Designing a nanobody against a DUF2314 domain-containing protein

The target was a DUF2314 domain-containing protein from Betaproteobacteria.

Target sequence: MCNCKHTAEDFELASEAPFNPTLIEVDSEWFEIGLQDVEYMEENFPDTFSIPEKEIRESIPVGMMAKVIVDWGIEDVPNERFWFEVTSTQVDDVGNLAYFGVLRNNTIVAPWGAMMGPIYVWNICDVDVEEFLNRHAVGCACDRCQQIELAA

Starting nanobody, numbered sequentially like the target: QVQLVESGGGLVQPGGSLRLSCAASGITISDYQMGWYRQAPGKQRELVARSNPYGDTEYADSVKGRFTISRDNDKSTVYLQMNSLKPEDTAVYYCNILIKNRPRRKLRISWGQGTQVTVSS

Backbone model:
Amino acid sequence: MCNCKHTAEDFELASEAPFNPTLIEVDSEWFEIGLQDVEYMEENFPDTFSIPEKEIRESIPVGMMAKVIVDWGIEDVPNERFWFEVTSTQVDDVGNLAYFGVLRNNTIVAPWGAMMGPIYVWNICDVDVEEFLNRHAVGCACDRCQQIELAA
Amino acid sequence: QVQLVESGGGLVQPGGSLRLSCAASGITISDYQMGWYRQAPGKQRELVARSNPYGDTEYADSVKGRFTISRDNDKSTVYLQMNSLKPEDTAVYYCNILIKNRPRRKLRISWGQGTQVTVSS
């Protein structure tokens, strides 16, 4: 069995899995994008690639920023790392936790605020807990801060 | 075949102005997002300004208030008016068009060849 490296063929094989394709909104229309499998990347390149613990990546609350690596599927457009803000979650037809959110970077393709998803736990290469807490200072009465305090 | 041709670049002193044009052929631009990007030596290409079919615009923070994107759908042309130019604006400026393949739910980009803007005293 090939101990597969991070190649285009490997991504094609992964994209044939039973997961829903990730979609992003451009001008009120939905288009398919690819998200990298960062668990695969960490497993195969551990000296240079590291991601948060799975327990952290599985428990991202609404309002928190998370980072993914997107493959736009466009010739001569490199993969981009960008942040999204989680707006909702659901469990897909095969039992996987899926995040949905809005883009919080300007990217070469899609604008700040573009809606996107599903995004799976294995797609998340970073989370920004500190930014979330700073934006929602201690004693903040907004709905998101109240929900975090109740869940804690 | 879609082709984009930029023009209007050049050498200008700090505080000066330039107007870039991007003429599209082989496509009617009214249905597509178009934008201006720039690339300085040793850096990645970055967004400068973007315009969608609904009239929404987006600007990089570094150019807000100084640059204005506009389009003329009848001439299949997008423009970038650059005012109050600074040395850090020096780059090759590219336009692009984001082409939609609706049946396959895919996006493509066509780029122009670029036009050099140099801001130097």

All structures and binding effects described here were computed, not measured.

The first design made the replacements R50S/L107F in the starting nanobody, which served as the reference until a better design displaced it. In CDR2, R50 had hydrogen-bonded to the backbone of the target loop at T107, I108 and A110. In CDR3, L107 had rested against target F31 and I74. In summary, the prediction for R50S/L107F was a large setback. No reliable complex emerged, but serine was probably too short to reach the loop as arginine had.

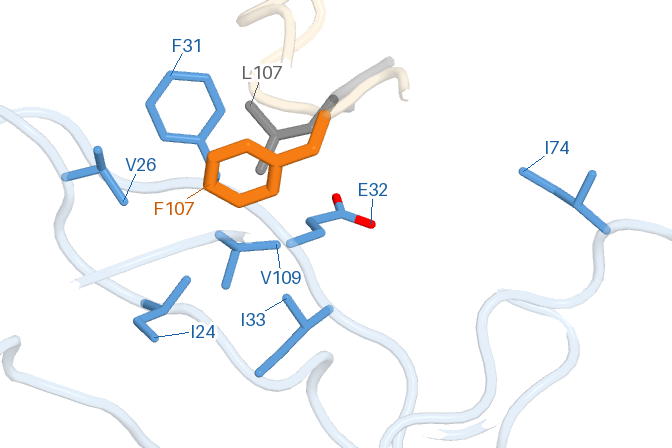
L107F near target F31 and I74, with the old side chain in gray, the new one in orange and target residues in blue. Each close-up shows one of several predicted models, with close polar atoms joined by dashes; the text follows the consensus of the predictions, so the two can differ.

The next design, R50K/E58D/L107V, changed the same positions along with CDR2's E58, which had hydrogen-bonded to target N106 and lain against P111. Relative to the reference, it greatly weakened the predicted association. The binding geometry was uncertain. Lysine kept the positive charge but may have been a poor substitute for arginine's broad, hydrogen-bonding guanidinium group.

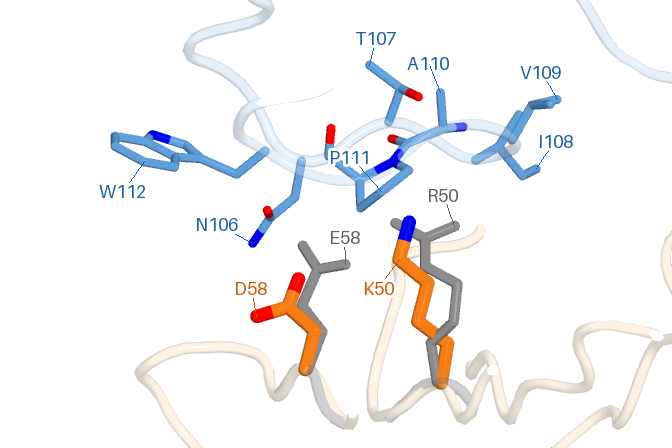
R50K/E58D laid onto the earlier design's pose, beside target N106 through W112.

In E58D/Y59W/R108N, the shortening of E58 was combined with replacements of Y59 in CDR2 and R108 in CDR3, which had only grazed target N106 and I74, respectively. With these replacements, predicted binding improved, and the design became the reference. W59 and N108 stayed just as peripheral, and D58 lost the hydrogen bond, so the contacts did not explain the gain.

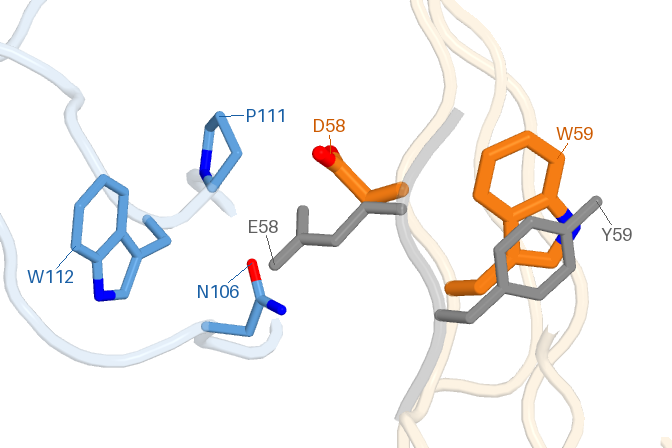
E58D/Y59W near target N106, P111 and W112.

D58Y/R102Y replaced D58, lightly touching target N106 and P111, and CDR3's R102, salt-bridged to target E29. Modelled binding after D58Y/R102Y was much weaker. Y58 packed against target P111 and Y102 hydrogen-bonded to E29, while binder R105 stopped packing against target E32. A neutral hydrogen bond may not have compensated for the lost charge pair.

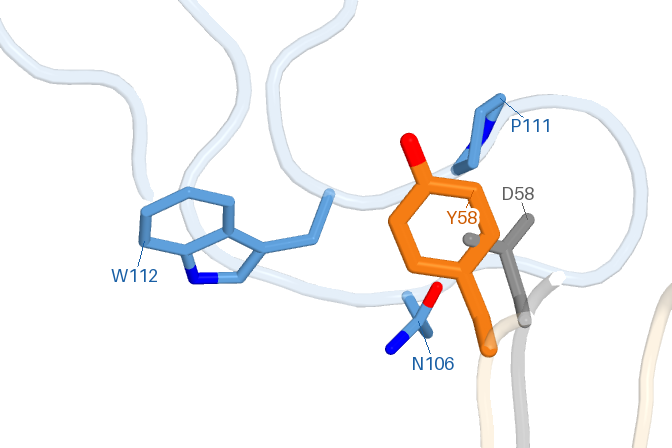
D58Y near target N106, P111 and W112.

N52S/L98M/R102Y again changed R102, together with CDR2's N52, hydrogen-bonded to target D27, and CDR3's L98, seated against target V109. Under these replacements, predicted affinity went down sharply. The new contacts could not be modelled reliably, although another loss with R102Y was consistent with the salt bridge mattering.

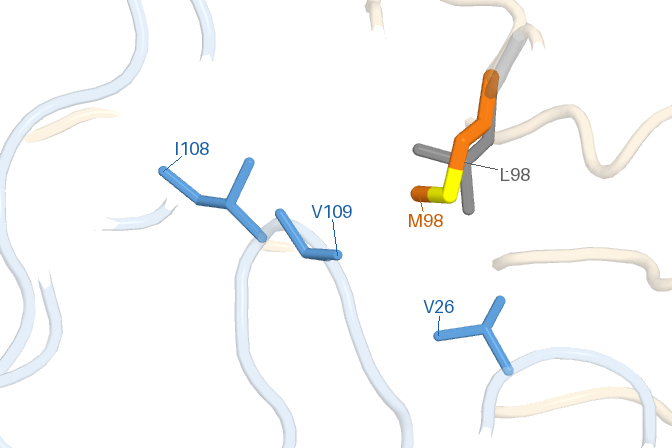
L98M near target V26, I108 and V109.

Q33R/Y54G changed Q33 in CDR1, hydrogen-bonded to the backbone of target V109, and Y54 in CDR2, which had leaned on target D27. The computed verdict on Q33R/Y54G was an improvement, making this the reference. R33 bonded to the backbone of both target I108 and V109, while G54 made no lasting contact. Binder I109 gained packing against target V77, although N52 lost its bond to target D27 and L98 its packing against target V109. Arginine's reach toward backbone carbonyls plausibly helped, but neither replacement was tested alone.

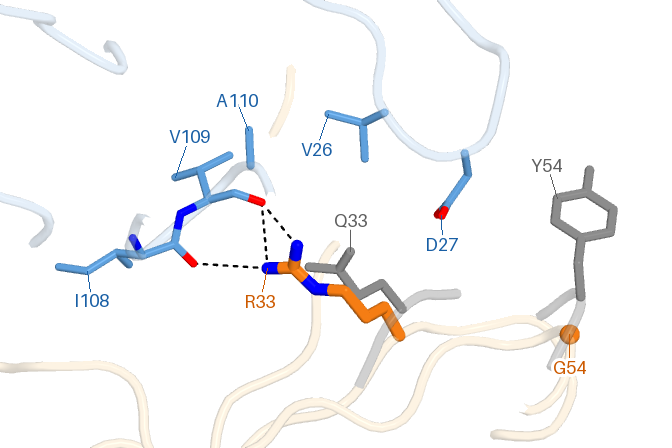
Q33R/Y54G near target D27, I108 and V109.

L98Y/R104I/L107G lay entirely in CDR3. L98 had skimmed target V26 and V109, R104 had brushed target E32, and L107 had packed against target F31. Compared with the reference, the design greatly weakened the modelled association. It gave no dependable pose. Glycine may have cost a hydrophobic contact and loosened the loop, or tyrosine may have been too bulky at position 98.

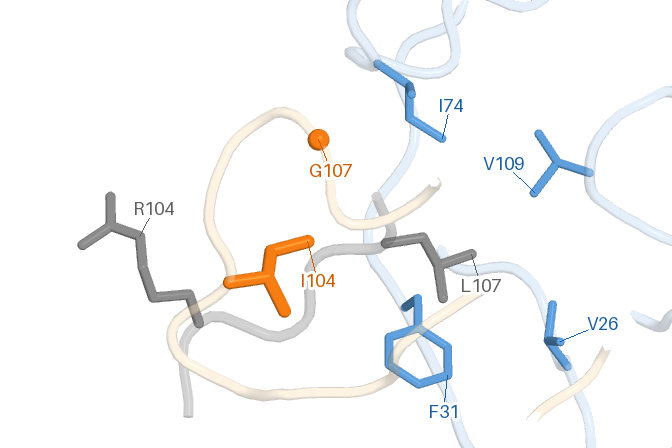
R104I/L107G laid onto the earlier design's pose, with target V26, F31, I74 and V109.

R33K/R50K/N52G replaced both arginines that held the target loop's backbone, with R50 also bonded to target N106, and changed N52, by then only near target D27. With R33K/R50K/N52G, predicted binding weakened greatly. K33 formed a salt bridge with target D27 instead of bonding to the loop, and K50 kept only the bond to target T107. In the framework, Y37 lost its bond to target I108, and L47 its packing against target N106. Charge alone apparently could not reproduce the arginines' hydrogen-bond network.

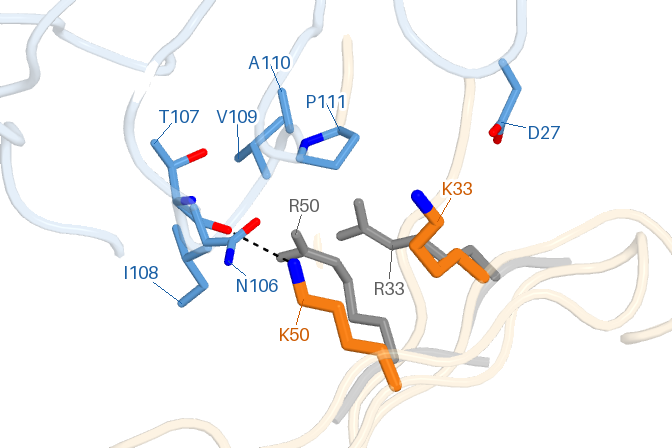
R33K/R50K near target D27 and N106 through P111.

R50Y/P53Q/D58L altered CDR2 at the loop-binding R50 and at P53 and D58, which had marginal contact with target D27 and P111, respectively. Binding after these replacements was predicted to be weaker. Y50 merely grazed the target, Q53 made no stable contact, and R33 lost its bond to target I108. Binder I109 also stopped packing against target V77. New packing by L58 against target P111 and by L107 against target I74 seemingly did not offset the missing hydrogen bonds.

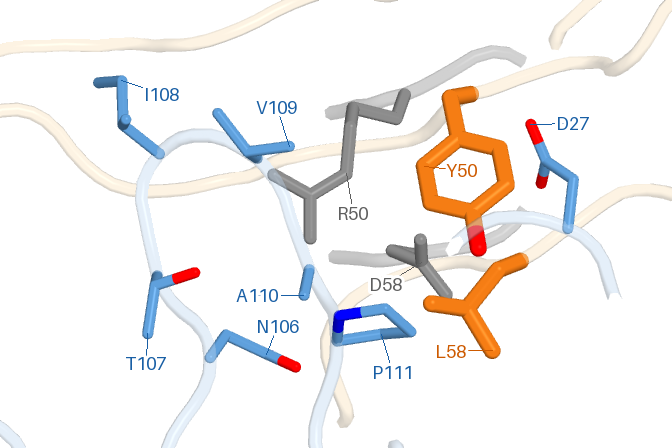
R50Y/D58L near target D27 and N106 through P111.

N52S/K100R/R104D changed the lightly engaged N52 and R104 along with CDR3's K100, which had salt-bridged to target D27 and E29 and packed against D27 and F31. Under N52S/K100R/R104D, computed affinity fell steeply. S52 hydrogen-bonded to target D27, but R100 retained only the packing against target F31, and D104 had no persistent contact. Arginine may have fitted this site poorly, and the added aspartate may have been repelled by the acidic surface.

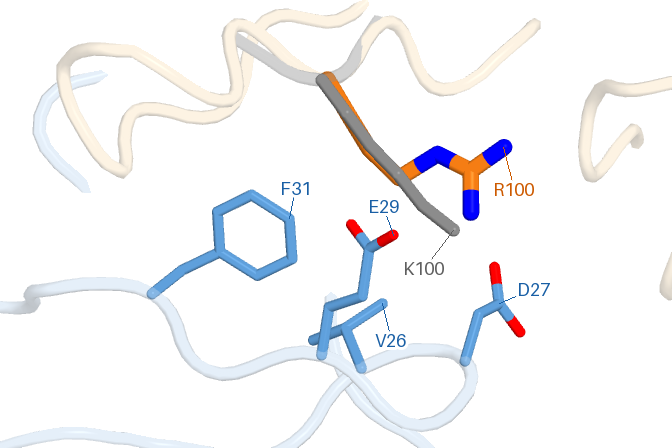
K100R near target V26, D27, E29 and F31.

R50K/R105H paired lysine at the loop-binding position with a change to CDR3's R105, which had held target E32 through a salt bridge and a backbone-to-backbone hydrogen bond. Overall, R50K/R105H was a major predicted setback. No trustworthy pose was obtained, and since earlier designs containing R50K had also fared badly, the histidine's share was unclear.

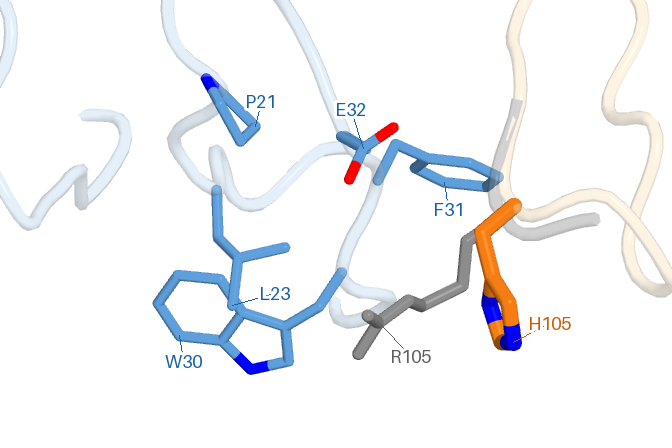
R105H near target W30, F31 and E32.

R104N/R105I replaced the neighboring arginines at target E32, the first barely in contact and the second bonded to it. Relative to the reference, the pair markedly weakened the predicted association. The complex could not be placed with confidence. Losing positive charge, or putting a β-branched residue where the backbones paired, could have been responsible.

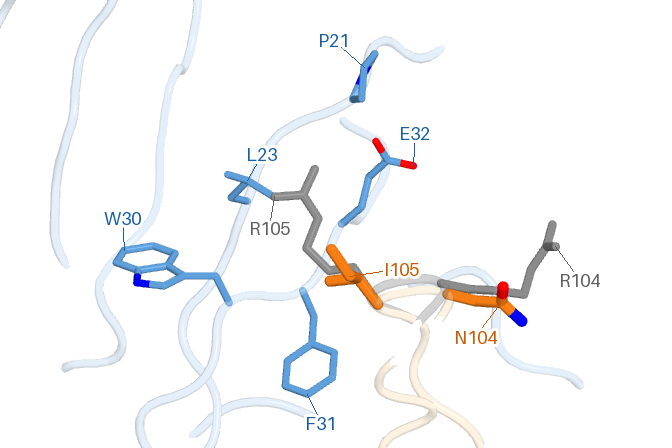
R104N/R105I near target W30, F31 and E32.

L98D/R102K changed L98, at the edge of target V26 and V109, and R102, the partner of target E29. With L98D/R102K, modelled binding weakened severely. No reliable contacts could be read. Burying aspartate beside valines would likely have been costly, and lysine may not have matched arginine's geometry.

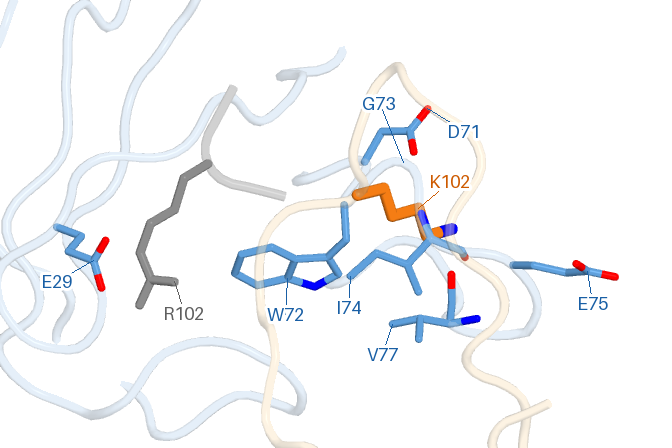
R102K laid onto the earlier design's pose, with target E29, I74 and E75.

T28S/G54Y/R104L replaced T28 in CDR1 and G54, neither in regular contact with the target, and R104, at the fringe of target E32. Predicted binding after T28S/G54Y/R104L was stronger, and this became the reference. S28 and L104 made no lasting contact, but the restored Y54 packed against target D27. N52 regained its bond to target D27, and R50 its bond to the backbone of target A110. Tyrosine may have steadied CDR2, although its effect was not isolated.

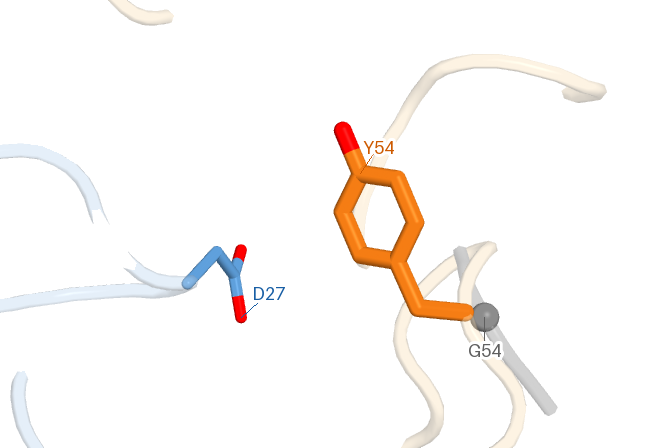
G54Y beside target D27, with the old binder laid onto the new pose.

R50S/Y54L/L98Y changed R50, bonded along the target loop, Y54, resting on target D27, and L98, just touching target V26. Under these replacements, expected affinity dropped substantially. Y98 hydrogen-bonded to the backbone of target I108 and V109, while R33 left those partners for a salt bridge with target D27. S50 and L54 had no stable contacts. The tyrosine's bonds thus appeared only to replace existing ones, leaving the CDR2 losses uncompensated.

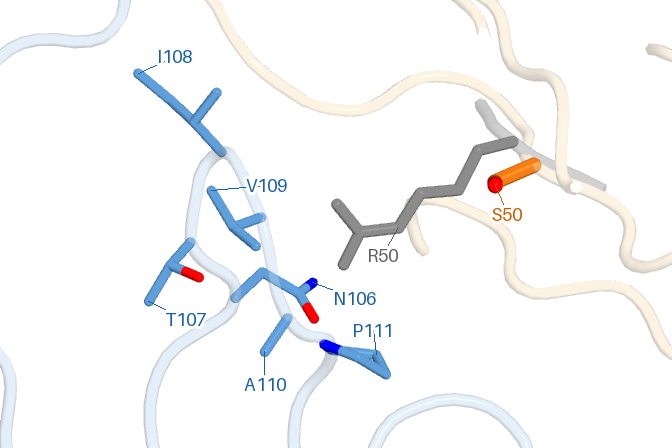
R50S beside target N106 through P111.

The best design carried T28S/Q33R/E58D/Y59W/R104L/R108N, with position 54 back at its original tyrosine. It was predicted to bind far better than the start, through a confidently modelled interface.

Final sequence: QVQLVESGGGLVQPGGSLRLSCAASGISISDYRMGWYRQAPGKQRELVARSNPYGDTDWADSVKGRFTISRDNDKSTVYLQMNSLKPEDTAVYYCNILIKNRPLRKLNISWGQGTQVTVSS

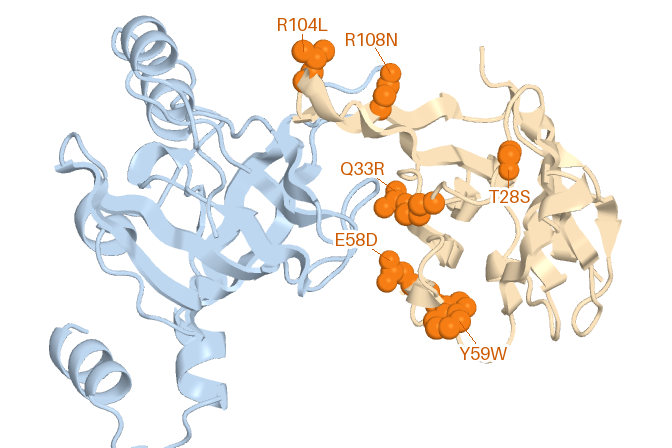
The final complex, with the target in pale blue, the binder in pale orange and side chains differing from the start as orange spheres.

Taken together, the predictions favored arginines at binder positions 33 and 50, hydrogen-bonding to the target backbone from T107 to A110, with framework Y37, L47 and W111 packed around that loop. The target's acidic D27, E29 and E32 were best matched by binder K100, R102, R105 and K106, with N52 and Y54 also engaging D27. Hydrophobic binder residues L107 and I109 covered target F31, I74 and V77.

Because replacements came in groups, rules for single positions remained inferences. The predictions disfavored every design that replaced R50, swapped lysine and arginine at a bonded position, removed the charge at 102 or 105, or changed L98 or L107. The room for variation appeared to lie at the periphery, at binder positions 28, 58, 59, 104 and 108.